# Shaping a minibinder for a DnaB-like helicase domain

Our target is a protein from Parabacteroides that contains a DnaB-like helicase N-terminal domain.

Target sequence: MTKETINKQQLPSPLDAYPATVEMERAVVLAILVQGNAIADVAERLLPDMFTHPDYRLVYRAMTALYDREADIDMLSIENEMRLLEPEQTEKLGGLGFIADHLLTVRNASHIRTYAAAVVRCWVLRRLCADMKEHAIQAHEPTVDVVSLLGKVHKGVQKLEDFFAVSSTTHAAGEVSRRILDLIYDEQAQRAKGEMQQLTTGIDEFDRHLGGLFRGELLVLAGRPSMGKRHWHCIRH

Starting binder, 72 residues: PPTMTMEEAMELFFDFLDEQEELMEEAEAAGDDDELEALEEEKDRRVMEHMALIHGVGLDEMEEELEEEEAQ

Predicted starting complex, target first:
């Protein structure tokens, strides 16, 4: 069995196609459209690159550009900024017309922090899964430097923890760590059928030292046999 | 077939957030810091449950769209 075959066949990532994430991205954008100064509540933590939907990413990118230079944030200024940033995409969308029908679904901007936290959380989980996939591929290479790889794994987790602590409230670092542990346990439960050895994956530093990042862990995100597959493709299996 | 539309799922989520905010405002006005902390933890848990529901509804709608495309 080759490394290439195993990694390609075993690495579906449902986190990249999360309808719930797109709904939260829309809710953030709509909240700022309803109340332009609401962006101040989220601009420090929520970055445009965290948006998965390219159209909502463009709108938020325009909003942050206006915010950073202390310009007024309203539909006209946002559309003008979108045209400056991405003229072809903006023309295709008809400015902000593509989301006008949704304006009545967001009642006010008071929940924008909740919407933004969901977007950031999903982004952190996507980054973690992408890093784990990359490390698993590297672990299959015959020339791998094990000490170097383990160092990369440690640094990657530490960066996510540091980022979340800087950009979040009192509970954010604990929440990320708990979610990472839950994701890792779900992956290990799927892999623990005997094909994978020492499958602990950074639950703590001692487990990371002993854990093998291995090809089987990449199937865990596809679903658990005893549960409905649709519910397993959410944030937690 | 889905038992709920995306519009219905989002409405449940917004209703929950509004109800939670009312409870938190009441606890804050009463100076009840323990109740505020409990409400925030419950909100965090319930938000994740709503995200899971919304995700499932979205996946069901995507599956129906693919089935319709295959039938054409």

The site combines the target's helical residues P19, A20, E23, M24, T114, Y115, A118, R121 and C122 with loop residues Y18, R107, S110 and H111. The binder's first helix runs from target E23 and M24 across Y115 to R107 and H111, while its second covers Y18 through A20, T114, A118 and R121.

All the structures are models, so read every effect on binding as a prediction. We mutate the binder and compare each mutant with the best design so far, the current lead.

## 1. Positions 26, 55 and 64

We begin with E to A at position 26, H to N at 55 and E to A at 64. Predicted affinity is far lower. Binder H55 rested against target Y18 and P19, while neither glutamate had a lasting contact. The mutant finds no reliable pose, so we cannot locate the damage.

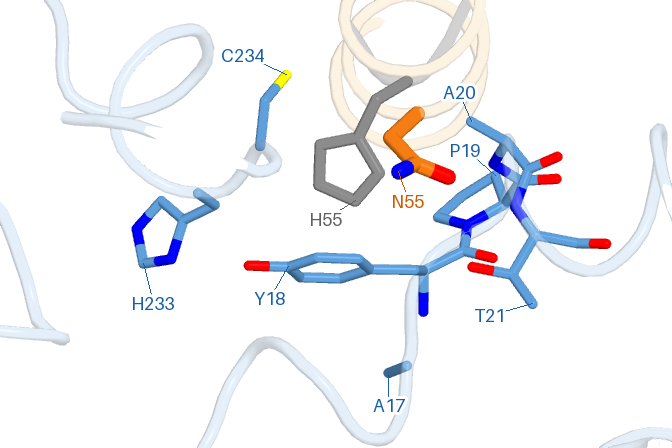
H to N at position 55, overlaid on the earlier pose near target Y18, P19 and A20, with the old side chain gray, the new one orange and target residues blue. In every panel, a dashed line is a polar contact in that particular model; the discussion ignores those that don't recur across predictions.

## 2. Positions 14 and 58

Next come F to W at position 14 and G to I at 58, which are predicted to destabilize the complex severely. Binder F14 lay against target Y115, and G58 grazed P19. Both replacements add bulk, so crowding is plausible, but the model gives no trustworthy placement to check.

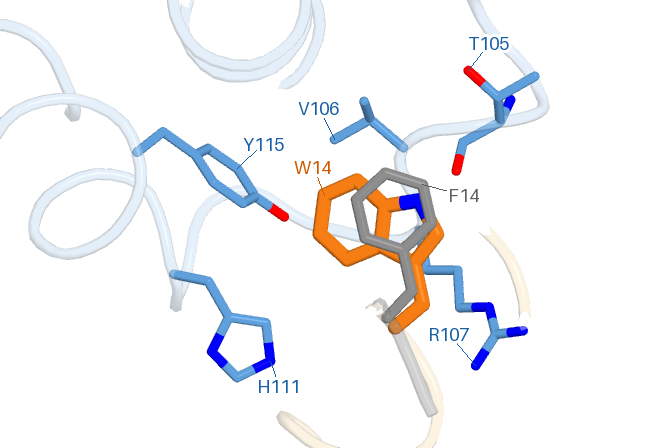
F to W at position 14, overlaid on the earlier pose near target R107, H111 and Y115.

## 3. Positions 16, 55 and 59

Now take F to M at position 16, H to N at 55 and L to Y at 59. This mutant is superior by the score and becomes the current lead.

Binder N55 trades histidine's contacts with Y18 and P19 for packing and a backbone hydrogen bond at target A20. A short amide suits such a backbone partner. Y59 only brushes target S13, P14 and P19, where leucine packed against P19, and position 16 stays off the interface. As the binder shifts, its M51 loses target M24 and its I54 loses E23.

The hydrogen bond may explain the gain, but N55 also appeared in mutant 1, so its companions evidently matter.

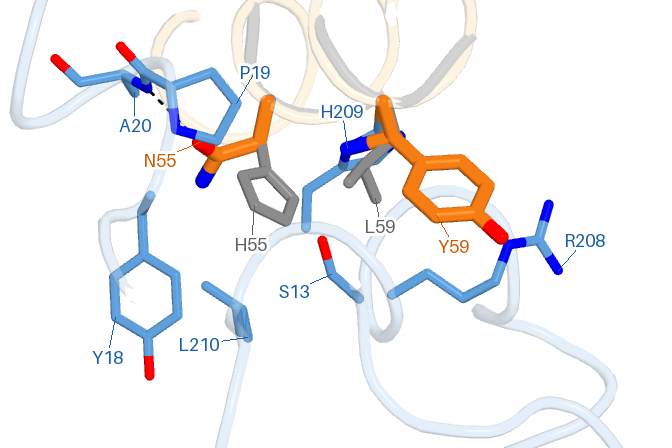
H to N at position 55 and L to Y at 59, with the old binder overlaid on the new pose near target S13, P19 and A20.

## 4. Positions 46 and 53

With R to M at position 46 and L to F at 53, predicted affinity is much lower. Neither original residue holds the target steadily, and no dependable pose emerges. The contacts offer no explanation.

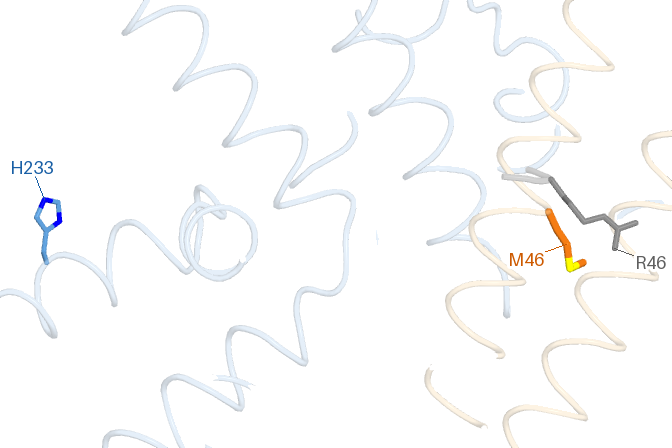
R to M at position 46, shown with target H233.

## 5. Positions 20, 35 and 46

Here we combine Q to Y at position 20, E to L at 35 and R to M at 46. The result is far inferior by the score. Again, none had a stable target contact, and the mutant's placement is uncertain. Suspicion falls on the shared loss of binder R46, whose charge might support this acidic binder's fold.

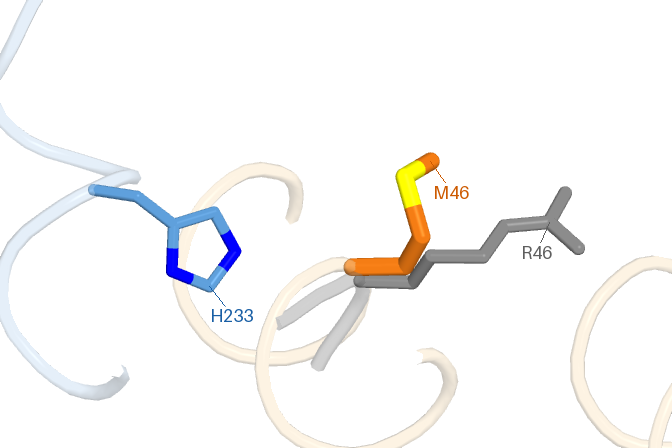
R to M at position 46, overlaid on the earlier pose with target H233.

## 6. Positions 14 and 58

Changing F to R at position 14 and G to V at 58 is predicted to destabilize the complex. Binder R14 gives up phenylalanine's packing with target R107 and Y115, instead touching T105 and hydrogen-bonding to its backbone. V58 settles against P19, and the shifted binder recovers the contacts lost in mutant 3. Those gains do not suffice, perhaps because position 14 has left Y115 or brings a positive charge near R107.

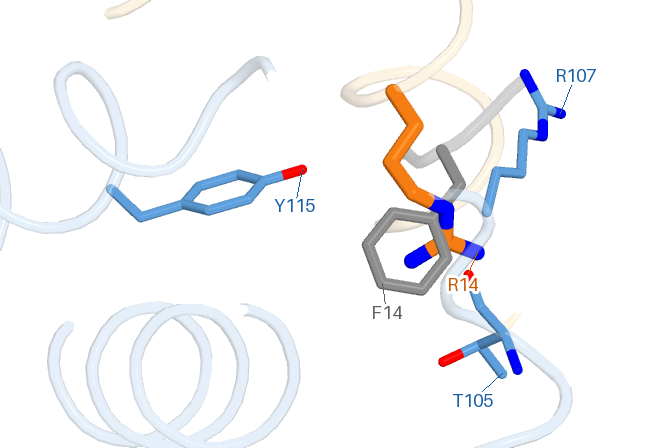
F to R at position 14, near target T105, R107 and Y115.

## 7. Positions 14 and 55

For F to N at position 14 with N to H at 55, predicted affinity is about the same, and the current lead stays. Binder N14 replaces aromatic packing with a hydrogen bond to target Y115. H55 returns to Y18, surrendering the A20 backbone bond, while I54 regains target E23 in a shifted pose. Gains and losses may cancel.

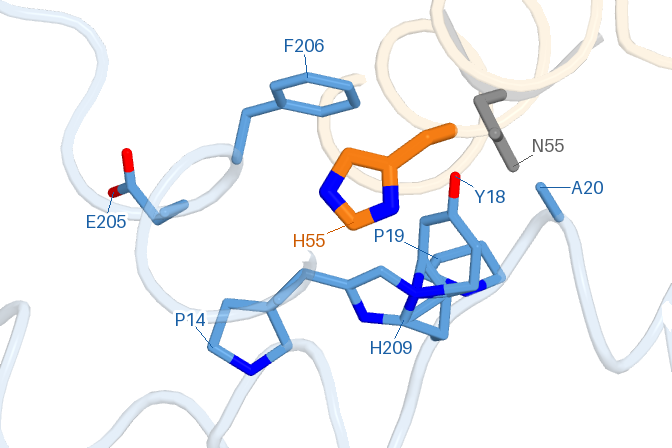
N to H at position 55, near target Y18, P19 and A20.

## 8. Positions 6 and 43

Consider M to K at position 6 and K to Q at 43. Together they are predicted to destabilize the complex greatly. Binder K6 keeps methionine's packing on target E23 and adds a salt bridge. Q43, however, scarcely reaches target T114, where lysine both packed and hydrogen-bonded. The pose moves, bringing binder Y59 against P14. Losing lysine's reach may be the cost, though burying a charge at position 6 could also hurt.

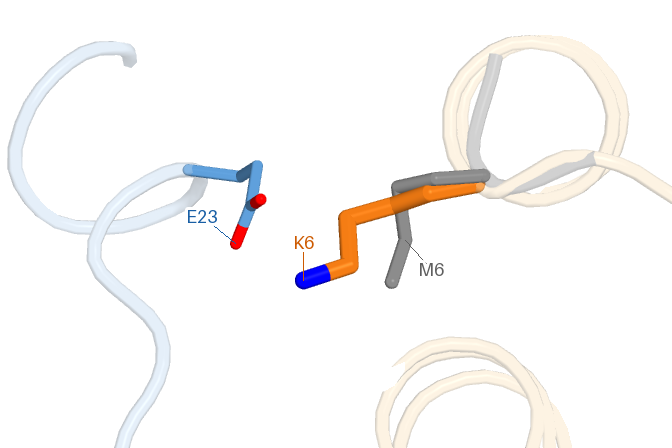
M to K at position 6, with the old binder overlaid on the new pose beside target E23.

## 9. Positions 62 and 66

M to R at position 62 and L to F at 66 leave predicted affinity essentially unchanged. Where methionine skimmed target P19, binder R62 packs against it and hydrogen-bonds to the A17 backbone. Position 66 stays free, and a shift brings binder Y59 onto target P12. These peripheral contacts apparently add little, and we keep neither mutation.

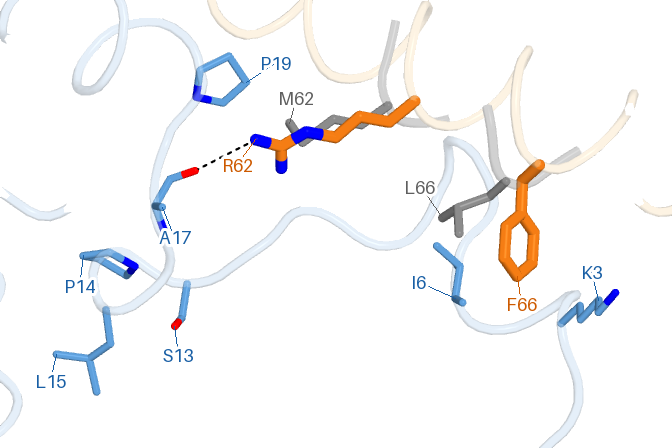
M to R at position 62 and L to F at 66, near target P14, A17 and P19.

## 10. Positions 14 and 56

Now we pair F to N at position 14 with G to Q at 56. This is predicted to stabilize the complex, and both mutations enter the current lead.

As in mutant 7, binder N14 exchanges packing on target R107 and Y115 for a hydrogen bond to Y115, and I54 regains E23 as the pose adjusts. This time N55 is retained. Position 56 has no steady target contact before or after, but glutamine generally favors a helix more than glycine does. Either mutation, or both, could supply the gain.

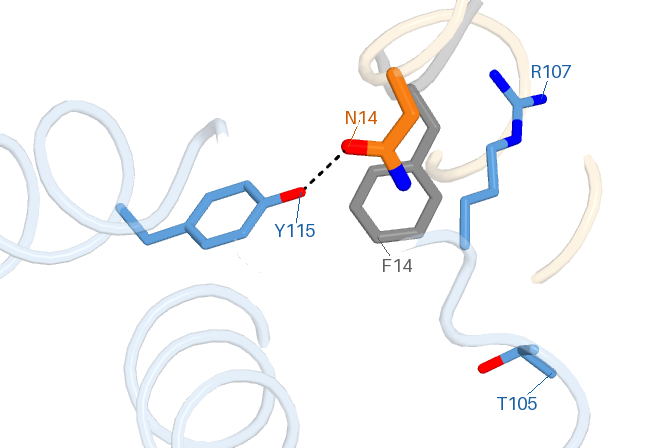
F to N at position 14, near target T105, R107 and Y115.

## 11. Positions 21, 22 and 35

E to M at position 21, E to G at 22 and E to L at 35 come out level by the score, so the current lead stands. In a shifted pose, binder M21 keeps glutamate's packing on target H111 and adds S110. The other two remain off the interface. Position 21 seems not to need a charge.

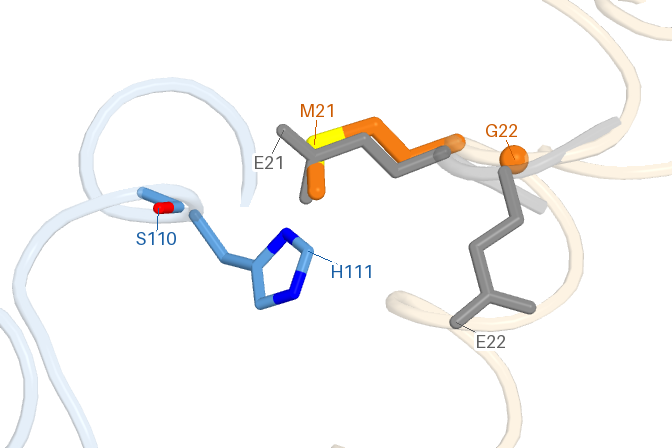
E to M at position 21 and E to G at 22, near target S110 and H111.

## 12. Positions 28 and 53

Predicted affinity hardly changes with E to R at position 28 and L to F at 53, and neither is kept. Neither position engages the target steadily, before or after. The pose moves and binder E21 leaves target H111, suggesting that this contact is dispensable.

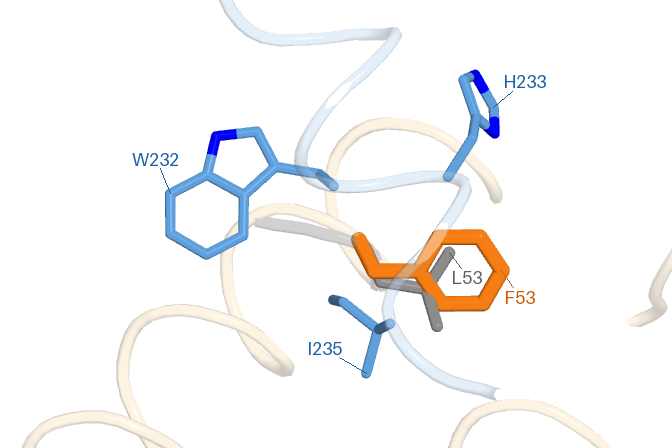
L to F at position 53, with the old binder overlaid on the new pose near target W232, H233 and I235.

## 13. Positions 35 and 53

E to L at position 35 with L to F at 53 is predicted to be neutral, leaving the current lead in place. The pose shifts, but neither residue gains a lasting contact. Each accompanied the loss of binder R46 earlier, so their tolerance here strengthens our suspicion of that mutation, although the background now differs.

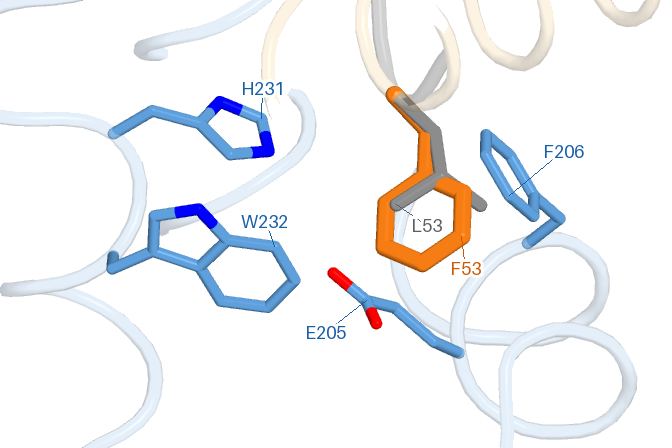
L to F at position 53, with the old binder overlaid on the new pose near target F206, H231 and W232.

## 14. Positions 17 and 21

Take L to H at position 17 and E to L at 21. Predicted affinity is sharply lower. Binder H17 retains leucine's packing on target H111 and T114 and adds a hydrogen bond to T114, while L21 loses H111. The binder moves, placing its F13 against T114 and N14 against H111, and its K43 no longer bonds to T114.

That bond also vanished in mutant 8. A polar ring at position 17 may compete with lysine for the threonine, or simply fit less well than leucine.

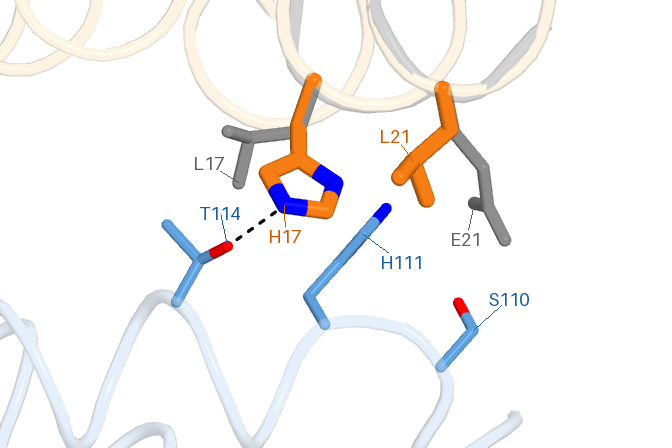
L to H at position 17 and E to L at 21, with the old binder overlaid on the new pose near target S110, H111 and T114.

## 15. Positions 21, 59 and 66

With E to Q at position 21, Y to L at 59 and L to A at 66, the mutant ties by the score and is not adopted. In the shifted pose, binder Q21 keeps target H111 and adds a hydrogen bond to S110. L59 packs against P19 as tyrosine did, and position 66 remains unengaged. Tyrosine appears unnecessary for covering this proline.

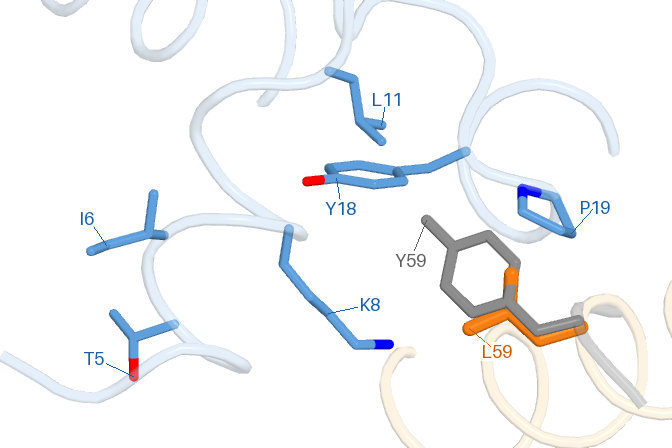
Y to L at position 59, near target L11, Y18 and P19.

## What this target wants

Mutant 10 is the best design overall, with a confidently modeled interface and higher predicted affinity than the start. Its new residues are N14, M16, N55, Q56 and Y59.

Final sequence: PPTMTMEEAMELFNDMLDEQEELMEEAEAAGDDDELEALEEEKDRRVMEHMALINQVGYDEMEEELEEEEAQ

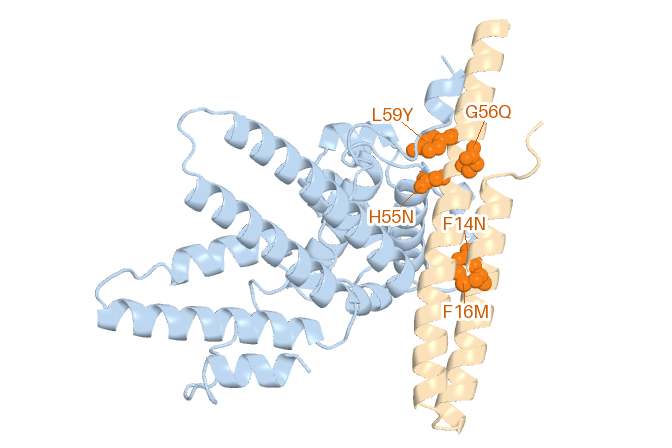
The final complex, with the target pale blue, the binder pale orange and side chains that differ from the start as orange spheres.

The predictions favor nonpolar packing from binder M6, M10, F13, M51 and I54 across target A20, E23, M24, Y115 and A118, with L17 against H111 and T114, and M48 against R121. Position 59 can cover P19 with leucine or tyrosine. Most of these residues were never varied, so their support comes from the modeled contacts.

Around that packing, the models favor well-placed polar groups. Short amides at binder positions 14 and 55 bond to target Y115 and the A20 backbone. Acidic binder D15 and D18 pair with target R107, D18 also bonds to H111, and the long binder K43 reaches T114. Position 21 accepts glutamate, glutamine or methionine.

Because mutations came in groups, the warnings are tentative. The predictions argue against disturbing binder K43, L17, M6 or R46, and against large side chains such as tryptophan or arginine at position 14 combined with branched ones at 58. They give no reason to add a salt bridge or hydrogen bond at the expense of the existing hold on target T114.